Serial substitutions in a nanobody modelled against a DUF4286 family protein

The surface covered by the binder was a mostly greasy strip of the target, formed by the end of a helix and the loop that followed it, with acidic residues at its edges. The target was a DUF4286 family protein from Gammaproteobacteria, and the sequence studied may be a single domain of it. The binder was a nanobody, a single-domain antibody fragment that reaches its target mainly through three loops, CDR1, CDR2 and CDR3. Every complex described here was modelled, and every binding outcome was predicted from those models; nothing was measured.

Target sequence: MKSGKKTQTAYLIAFTNPLPGKEDEYNQWYDKVHLKEVVAIDGFISGRRFKLAPHQMGGAEHQYRYMVMYEVESGKSKTIIEKLVATMPGMRIDPVVDLAESPNFLVESIGDRYLK

Starting nanobody sequence: QVQLVESGGGLVQVGGSLRLSCVVSGSVDGIVYMGWYRQAPGKRREMVADIFNEDQLLYAGSVKGRFTISRDNAKKTSYLQMNNVKPEDTGVYYCRLLGLSSYWGQGTQVTVSS

Structure prediction before any mutation:
Amino acid sequence: MKSGKKTQTAYLIAFTNPLPGKEDEYNQWYDKVHLKEVVAIDGFISGRRFKLAPHQMGGAEHQYRYMVMYEVESGKSKTIIEKLVATMPGMRIDPVVDLAESPNFLVESIGDRYLK
Amino acid sequence: QVQLVESGGGLVQVGGSLRLSCVVSGSVDGIVYMGWYRQAPGKRREMVADIFNEDQLLYAGSVKGRFTISRDNAKKTSYLQMNNVKPEDTGVYYCRLLGLSSYWGQGTQVTVSS
Repeated sequence: MKSGKKTQTAYLIAFTNPLPGKEDEYNQWYDKVHLKEVVAIDGFISGRRFKLAPHQMGGAEHQYRYMVMYEVESGKSKTIIEKLVATMPGMRIDPVVDLAESPNFLVESIGDRYLK
Repeated sequence: QVQLVESGGGLVQVGGSLRLSCVVSGSVDGIVYMGWYRQAPGKRREMVADIFNEDQLLYAGSVKGRFTISRDNAKKTSYLQMNNVKPEDTGVYYCRLLGLSSYWGQGTQVTVSS
């Protein structure tokens, strides 16, 4: 590649928990329905789900067991959030997820990937 | 400056009914849903009902068939009709609006007595 331009990356990171007794249904709904509906929104590139690993530094209590990381178009945070808000009322939201506390963060890269 | 103001809370006898209201003041750009949440003493705040639109309503299993959520878009008001209340329904009820921002009311106490 000729003096390549640095690739800017951005992510929407969201934490959720299943409702009590609904963990299997929550994971099926997330994997088979929700992830695809969100990634289909203009400005979303991909999505990947994570589960909290069993060992954490400091032994801190962790309120959330599940996380999703959506790659989104960089530099378009306002548009991304507006499209998500406009699209969500039409999505299928099963009664398996705890929406009361669902922290999410849209982040932009500010440096190059540092590789070992 | 958006505010959510709950009203209609109070004391109600087991098996009785109560209607909660939540009025939104101020301008809100984009609404994903409005909802009602409750917190019983010593417990986490839990979802009671969420309304995304007239065709998509979610209820906690413990209230399904007894509670009905609705909203009046013209009045920017959400309602929770609580029928056949049980002692387990006692708690502080919070209105929520999720949109570009997340808003919570200050809560209204509901106490179910025998």

Residues were numbered sequentially along each chain, so the nanobody positions do not follow an antibody numbering scheme. In the starting model, CDR3 residue L100 lay against target residues I81, E82 and V85 on the helix, and CDR1 residue V32 covered V85 and M88. CDR2 crossed the turn from helix to loop. There F52 rested on P89, I93 and L99, L58 sat against I93, and the side chains of N53 and Q56 hydrogen-bonded to the backbone of P89 and M91 respectively. Farther along the target loop, binder residue R96 hydrogen-bonded to the backbone of L99, Y33 lay against L99, and Y37 and W104 met A100. Binder residue R44 formed salt bridges with D98 and E101. Substitutions were then made in successive rounds, each on the best design so far, called the parent.

1. The first round combined R96W and G99M, both in CDR3. When the pair was put into the binder, predicted affinity for the target fell. In the parent, R96 hydrogen-bonded through its side chain to the backbone of target residue L99, while G99 only grazed V85. Neither new side chain could be placed with confidence. Exchanging a charged, polar arginine for a bulky and mostly nonpolar tryptophan may have cost the bond to L99, but the round could not separate that effect from the change at G99. The parent was kept.

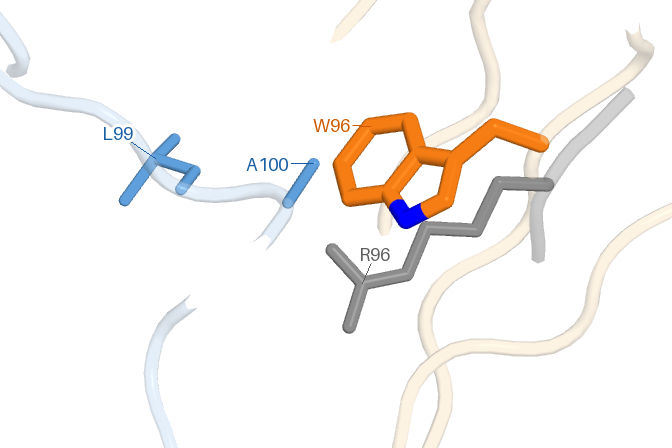
Close-up of R96W with target residues L99 and A100; the old side chain is gray, the new one orange and the target's residues blue. The close-ups each come from a single predicted structure, whose polar contacts are dashed; the text follows the consensus of the predictions, so the two can differ.

2. The second round paired I31L in CDR1 with L100D in CDR3. The double variant was scored, and the predicted verdict was detrimental. I31 had made only slight contact with target residues V85 and P89, whereas L100 had lain against I81, E82 and V85. The model gave no reliable position for either replacement. A plausible reason is that aspartate brought a negative charge to a largely nonpolar patch that also held the acidic E82. The two changes were not tested apart, and the parent stayed in place.

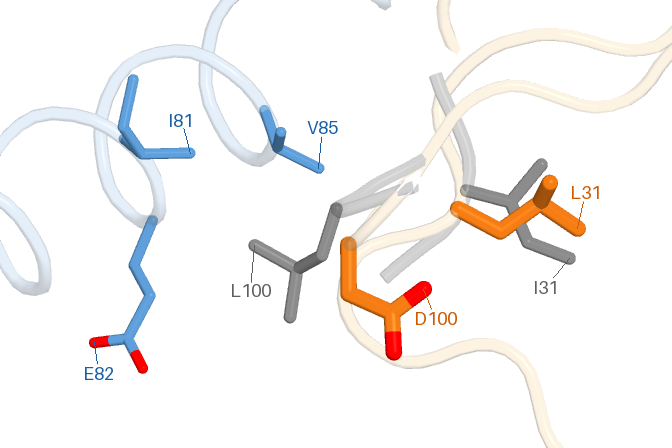
Close-up of L100D and I31L, with the variant laid onto the earlier design's pose and target residues I81, E82 and V85 drawn.

3. The third round tested S102D, near the end of CDR3. Here S102D raised predicted binding, by a plain margin. The serine had held no lasting contact with the target, and neither did the aspartate that replaced it. The contacts therefore do not explain the gain. The substitution added a negative charge, but how that helped remains open. S102D was carried forward into a new parent.

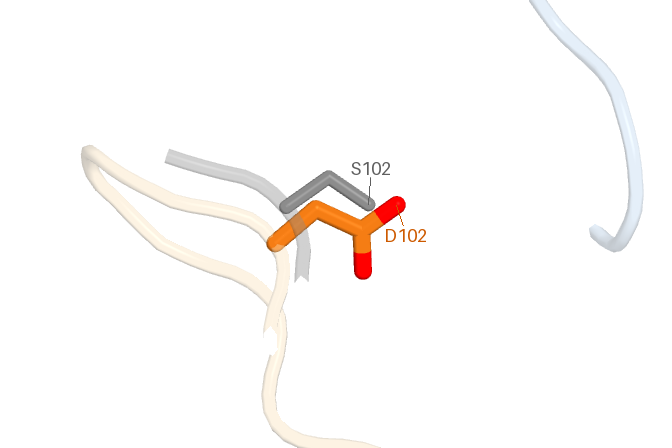
Close-up of S102D, with no target residue close enough to be drawn.

4. The fourth round joined V32Y in CDR1 to G99L in CDR3. The variant was predicted likely to bind the target far less avidly than the parent. V32 had been a compact nonpolar contact for target residues V85 and M88, and G99 had sat at the margin of V85. The positions of both new side chains were uncertain in the model. Both replacements were much larger than the residues they displaced, so crowding near V85 is a reasonable inference, though the share owed to each is unknown. The parent was unchanged.

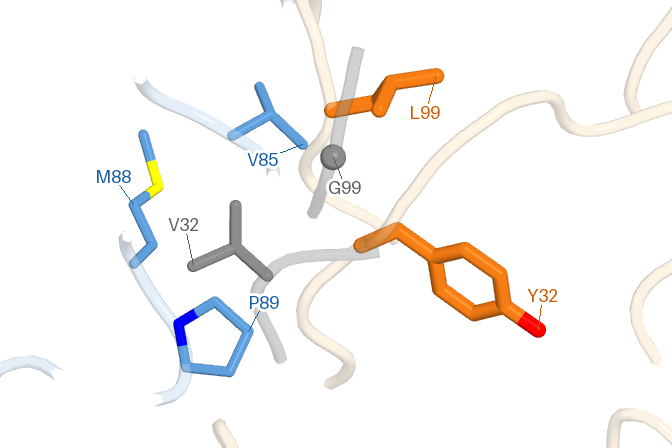
Close-up of V32Y and G99L with target residues V85, M88 and P89.

5. The fifth round made one change in CDR2, L58F. By prediction, L58F left the binder much weaker. The parent's leucine had rested against target residue I93, a nonpolar partner on the loop. Phenylalanine is also nonpolar, yet its placement was not resolved with confidence. Since greasy character was retained, the loss probably reflected the size and shape of the side chain, with the bulkier aromatic ring suiting this spot less well than leucine. The parent kept L58.

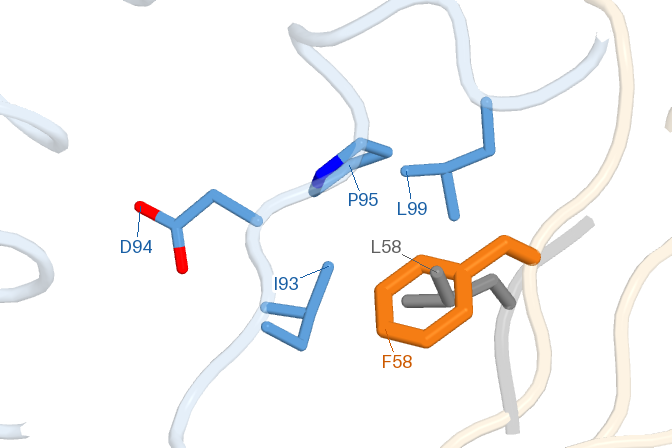
Close-up of L58F with target residues I93, D94, P95 and L99.

6. The sixth round examined N53L, also in CDR2. Effect on predicted affinity, N53L: detrimental, and strongly so. N53 had used its side chain to hydrogen-bond to the backbone of target residue P89, at the end of the helix. Leucine has no polar group in its side chain with which to make such a bond, and the model did not settle on a position for it. The likely inference is that an entirely nonpolar side chain of this size was a poor match here. N53 remained in the parent.

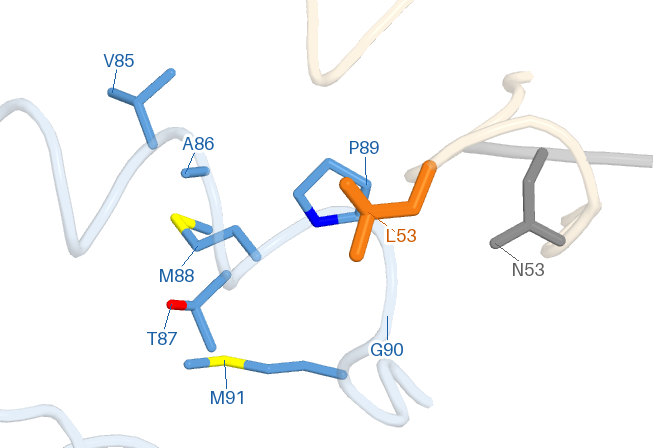
Close-up of N53L, with the variant laid onto the earlier design's pose and target residues V85, A86, T87, M88, P89, G90 and M91 drawn.

7. The seventh round put Q56I in CDR2 together with G99Y in CDR3. When both were put into the binder, predicted affinity for the target fell sharply. The side chain of Q56 had hydrogen-bonded to the backbone of target residue M91, while G99 had made marginal contact with V85. Neither isoleucine nor tyrosine was positioned reliably. Isoleucine cannot replace the amide's hydrogen bond, which offers one likely reason, but the bulky tyrosine at position 99 may have contributed as well. Neither substitution was retained.

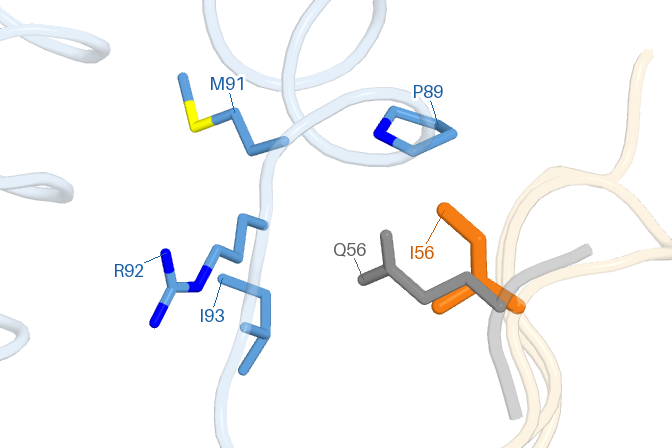
Close-up of Q56I, with the variant laid onto the earlier design's pose and target residues P89, M91, R92 and I93 drawn.

8. The eighth round tested Y59Q, at the far end of CDR2. The variant was scored, and the predicted verdict was detrimental. Y59 had made only a faint contact with target residue P95, and glutamine made no lasting one. Elsewhere, binder residue Y33 came to rest on L99, a gain that did not rescue the variant. The lost contact was so small that it accounts for the decline only weakly. The parent kept its tyrosine.

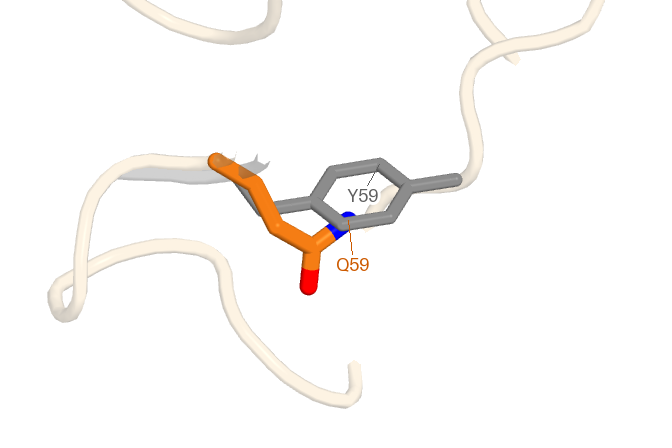
Close-up of Y59Q, with no target residue close enough to be drawn.

9. The ninth round changed CDR3 residue 99 on its own, with G99S. Here G99S lowered predicted binding. The glycine had lightly touched target residue V85, and the serine did the same, so the recorded contacts do not explain the loss. One possibility is that the loop relied on the small size and freedom of glycine, since even a modest side chain was unfavorable. The result showed that position 99 could matter by itself, without a second substitution alongside it. G99 was retained.

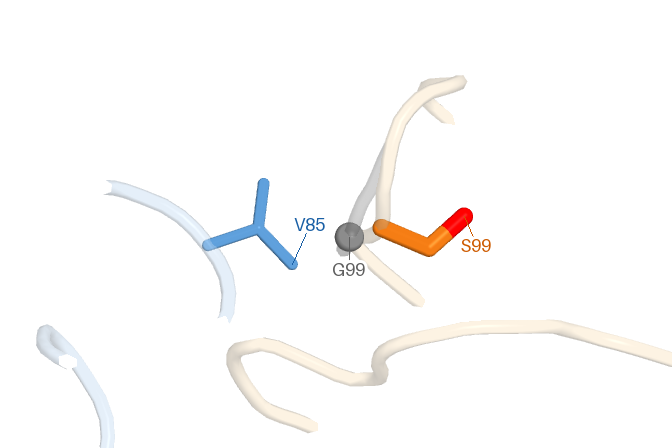
Close-up of G99S with target residue V85.

10. The tenth round returned to CDR2 with L58P. The variant was predicted likely to bind the target far less avidly than the parent. Again the residue being replaced was the leucine that covered target residue I93. Proline is nonpolar but smaller and more rigid, and its position in the complex was left uncertain. A poor match in size and shape is the likeliest reading, in keeping with the phenylalanine result at the same position. L58 stayed in the parent.

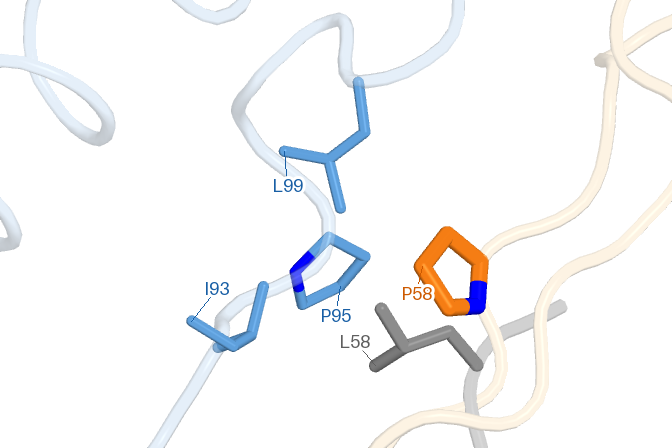
Close-up of L58P with target residues I93, P95 and L99.

11. The eleventh round combined L58I in CDR2 with G99D in CDR3. By prediction, the pair left the binder much weaker. L58 had again been resting on target residue I93, and G99 had been brushing V85. No dependable placement emerged for either new residue. Isoleucine is close to leucine in size and polarity but differs in shape, so position 58 may be exacting. However, G99D added both bulk and negative charge, and the round could not show which change did the harm. The parent was kept.

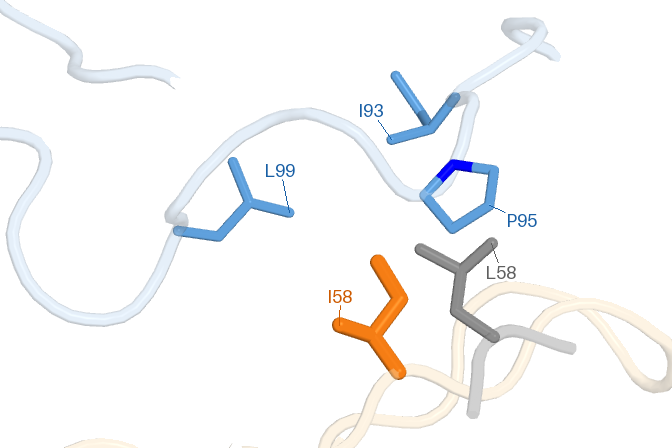
Close-up of L58I with target residues I93, P95 and L99.

12. The twelfth round made the single CDR2 substitution Q56N. Effect on predicted affinity, Q56N: beneficial, by a large margin. The glutamine side chain had hydrogen-bonded to the backbone of target residue M91. The asparagine side chain kept that bond and added another to the backbone of P89, while neighboring L58 also came to rest against D94. Asparagine carries the same amide group on a shorter side chain, which apparently suited this stretch of exposed backbone better. Q56N joined S102D in the new parent.

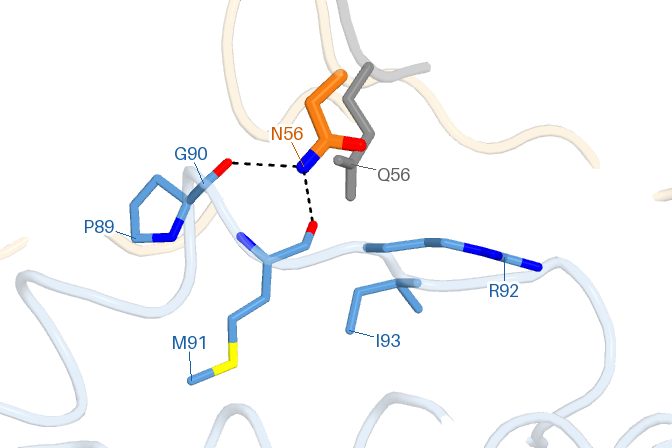
Close-up of Q56N with target residues P89, G90, M91, R92 and I93.

13. The thirteenth round tested Y59G in CDR2. When Y59G was put into the binder, predicted affinity for the target fell by a large amount. The tyrosine's contact with target residue P95 was again slight, and the local arrangement around the glycine was not confidently modelled. Glycine removed both the aromatic ring and the hydroxyl group. Because so little direct contact was at stake, the tyrosine may have mattered more for supporting the loop than for touching the target. The parent kept Y59.

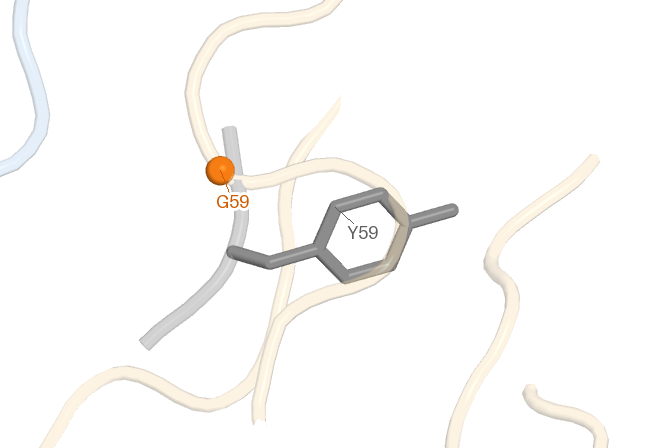
Close-up of Y59G, with the variant laid onto the earlier design's pose and no target residue close enough to be drawn.

14. The fourteenth round tested F52N, in the middle of CDR2. The variant was scored, and the predicted verdict was strongly detrimental. In the parent, F52 lay against target residues P89 and I93, bridging the helix end and the loop. The asparagine could not be placed with confidence. The probable reason is straightforward: a small polar side chain replaced a large aromatic one facing two nonpolar residues. F52 was retained.

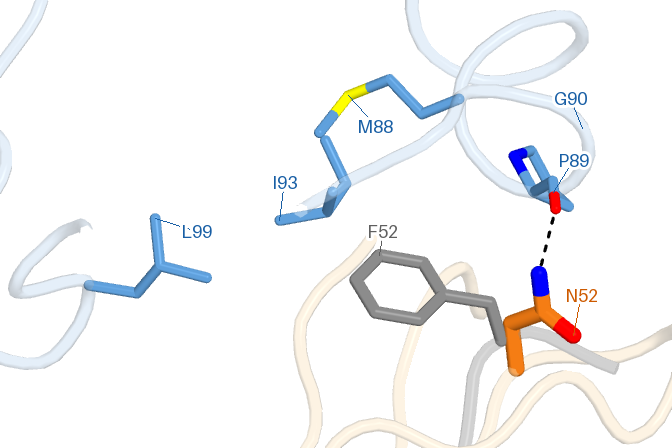
Close-up of F52N with target residues M88, P89, G90, I93 and L99.

15. The fifteenth round tested D50Y, at the start of CDR2. Here D50Y lowered predicted binding by a large margin. The aspartate had made only a passing contact with target residue L99. The tyrosine formed side-chain hydrogen bonds to the backbone of L99 and A100 and lay against L99, and F52 also moved onto L99. On contacts alone the variant looked richer than its parent, so the contacts do not explain the loss. The parent kept D50.

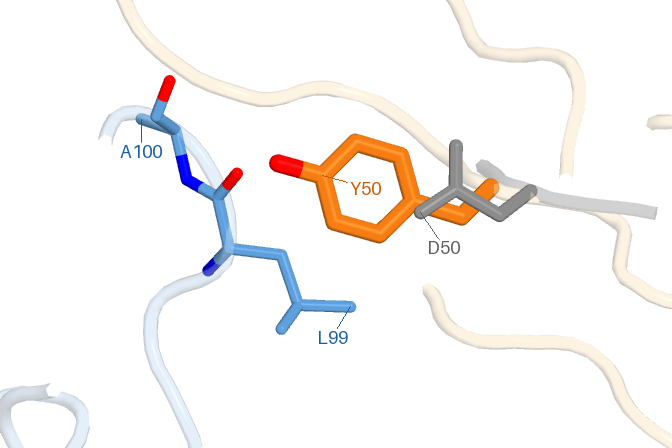
Close-up of D50Y with target residues L99 and A100.

16. The sixteenth round paired V32I in CDR1 with G99V in CDR3. The variant was predicted likely to bind the target far less avidly than the parent. V32 had covered target residues V85 and M88, and G99 had lightly met V85. Both replacements were nonpolar, but neither settled into a reliable position. Added bulk near V85 again offers a possible reason, even though isoleucine is only slightly larger than valine. As before, the two positions were changed together, so the cause could not be assigned. The parent was unchanged.

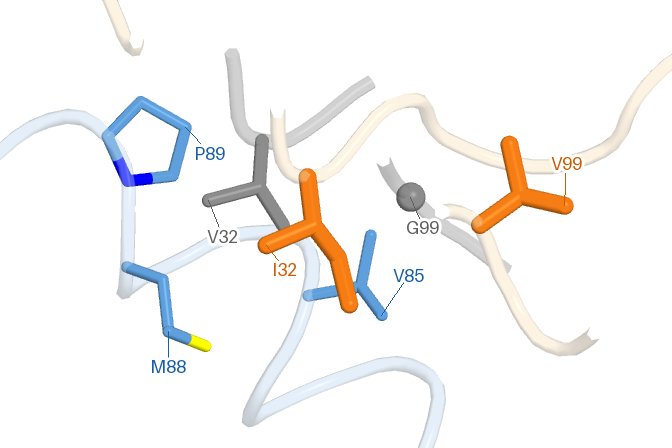
Close-up of V32I and G99V with target residues V85, M88 and P89.

17. The seventeenth round combined N53T in CDR2 with L100F in CDR3. By prediction, the pair left the binder plainly stronger. N53 had hydrogen-bonded to the backbone of target residue P89; T53 instead lay against P89. At position 100, the leucine had rested on E82 and V85, and the phenylalanine covered I81 as well. The larger nonpolar ring probably suited the greasy face of the helix, but the gain belongs to the pair, as neither change was tested alone. Both were carried forward.

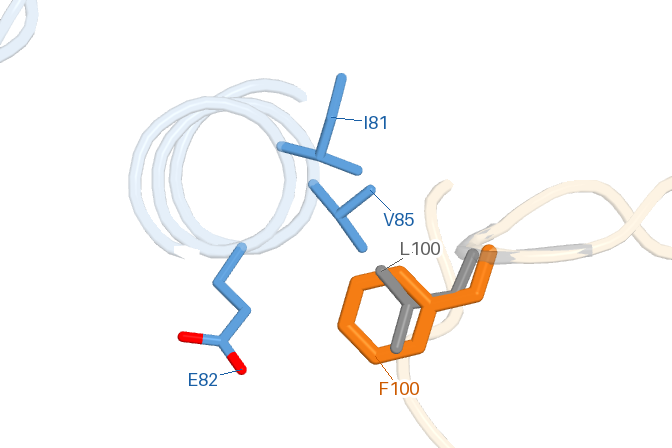
Close-up of L100F with target residues I81, E82 and V85.

18. The eighteenth round tested Y59W in CDR2. Effect on predicted affinity, Y59W: detrimental. Both the tyrosine and the tryptophan made only a slight contact with target residue P95, so the contacts do not account for the drop. Tryptophan preserved an aromatic ring but was larger and lacked tyrosine's hydroxyl group, either of which might have mattered. Y59 stayed in place.

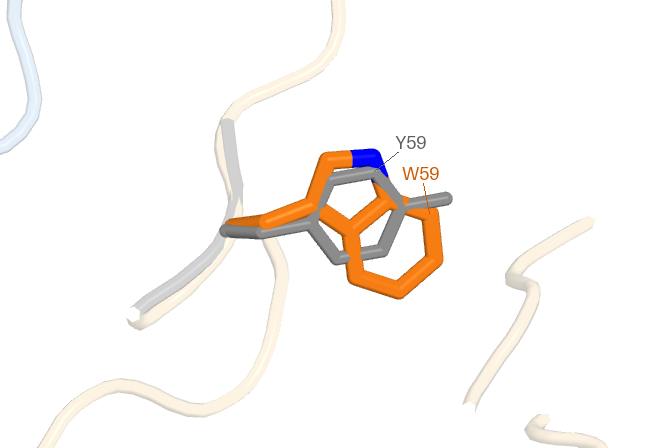
Close-up of Y59W, with no target residue close enough to be drawn.

The best design overall was therefore the parent from the seventeenth round, carrying S102D, Q56N, N53T and L100F. It was predicted to bind far better than the starting nanobody, and its modelled interface was confident.

Final nanobody sequence: QVQLVESGGGLVQVGGSLRLSCVVSGSVDGIVYMGWYRQAPGKRREMVADIFTEDNLLYAGSVKGRFTISRDNAKKTSYLQMNNVKPEDTGVYYCRLLGFSDYWGQGTQVTVSS

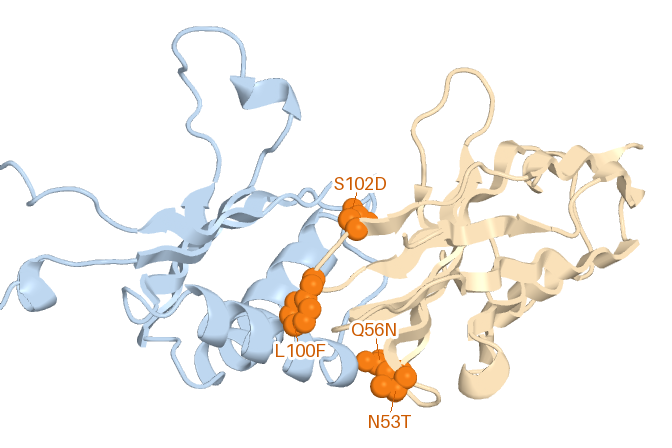
The whole final complex, with the target in pale blue, the binder in pale orange and the side chains that differ from the start shown as orange spheres.

Taken together, the predictions favored a binder that matched a nonpolar strip and also bonded to the exposed backbone beside it. On the helix, target residues I81, E82 and V85 were best met by a large nonpolar side chain at binder position 100. Phenylalanine was favored there and aspartate was not, although both were tested with partners. Valine at position 32 covered V85 and M88, and its larger replacements fared badly, again only in combination with changes at G99.

At the turn into the loop, the predictions favored an aromatic residue at position 52, against P89 and I93, and leucine at position 58, against I93, D94 and P95. Phenylalanine and proline each failed at 58 on their own. Position 56 called for a side chain that could hydrogen-bond to the backbone, and the short amide of asparagine was clearly preferred to glutamine. At position 53, threonine was accepted in a favorable pair, whereas leucine alone was not. Farther along, R96 bonded to the backbone of L99 and R44 formed a salt bridge with D98, which makes both arginines sensible to keep, though R44 was never varied and R96 only in a pair.

The predictions also advised against some changes where contact was slight. Glycine at 99 outperformed serine directly, and every larger residue tried there came in a losing pair. Tyrosine at 59 outperformed glutamine, glycine and tryptophan. D50Y gained contacts yet lost predicted affinity, while S102D improved it without touching the target. Contacts were thus a useful guide to this surface, but not a complete one.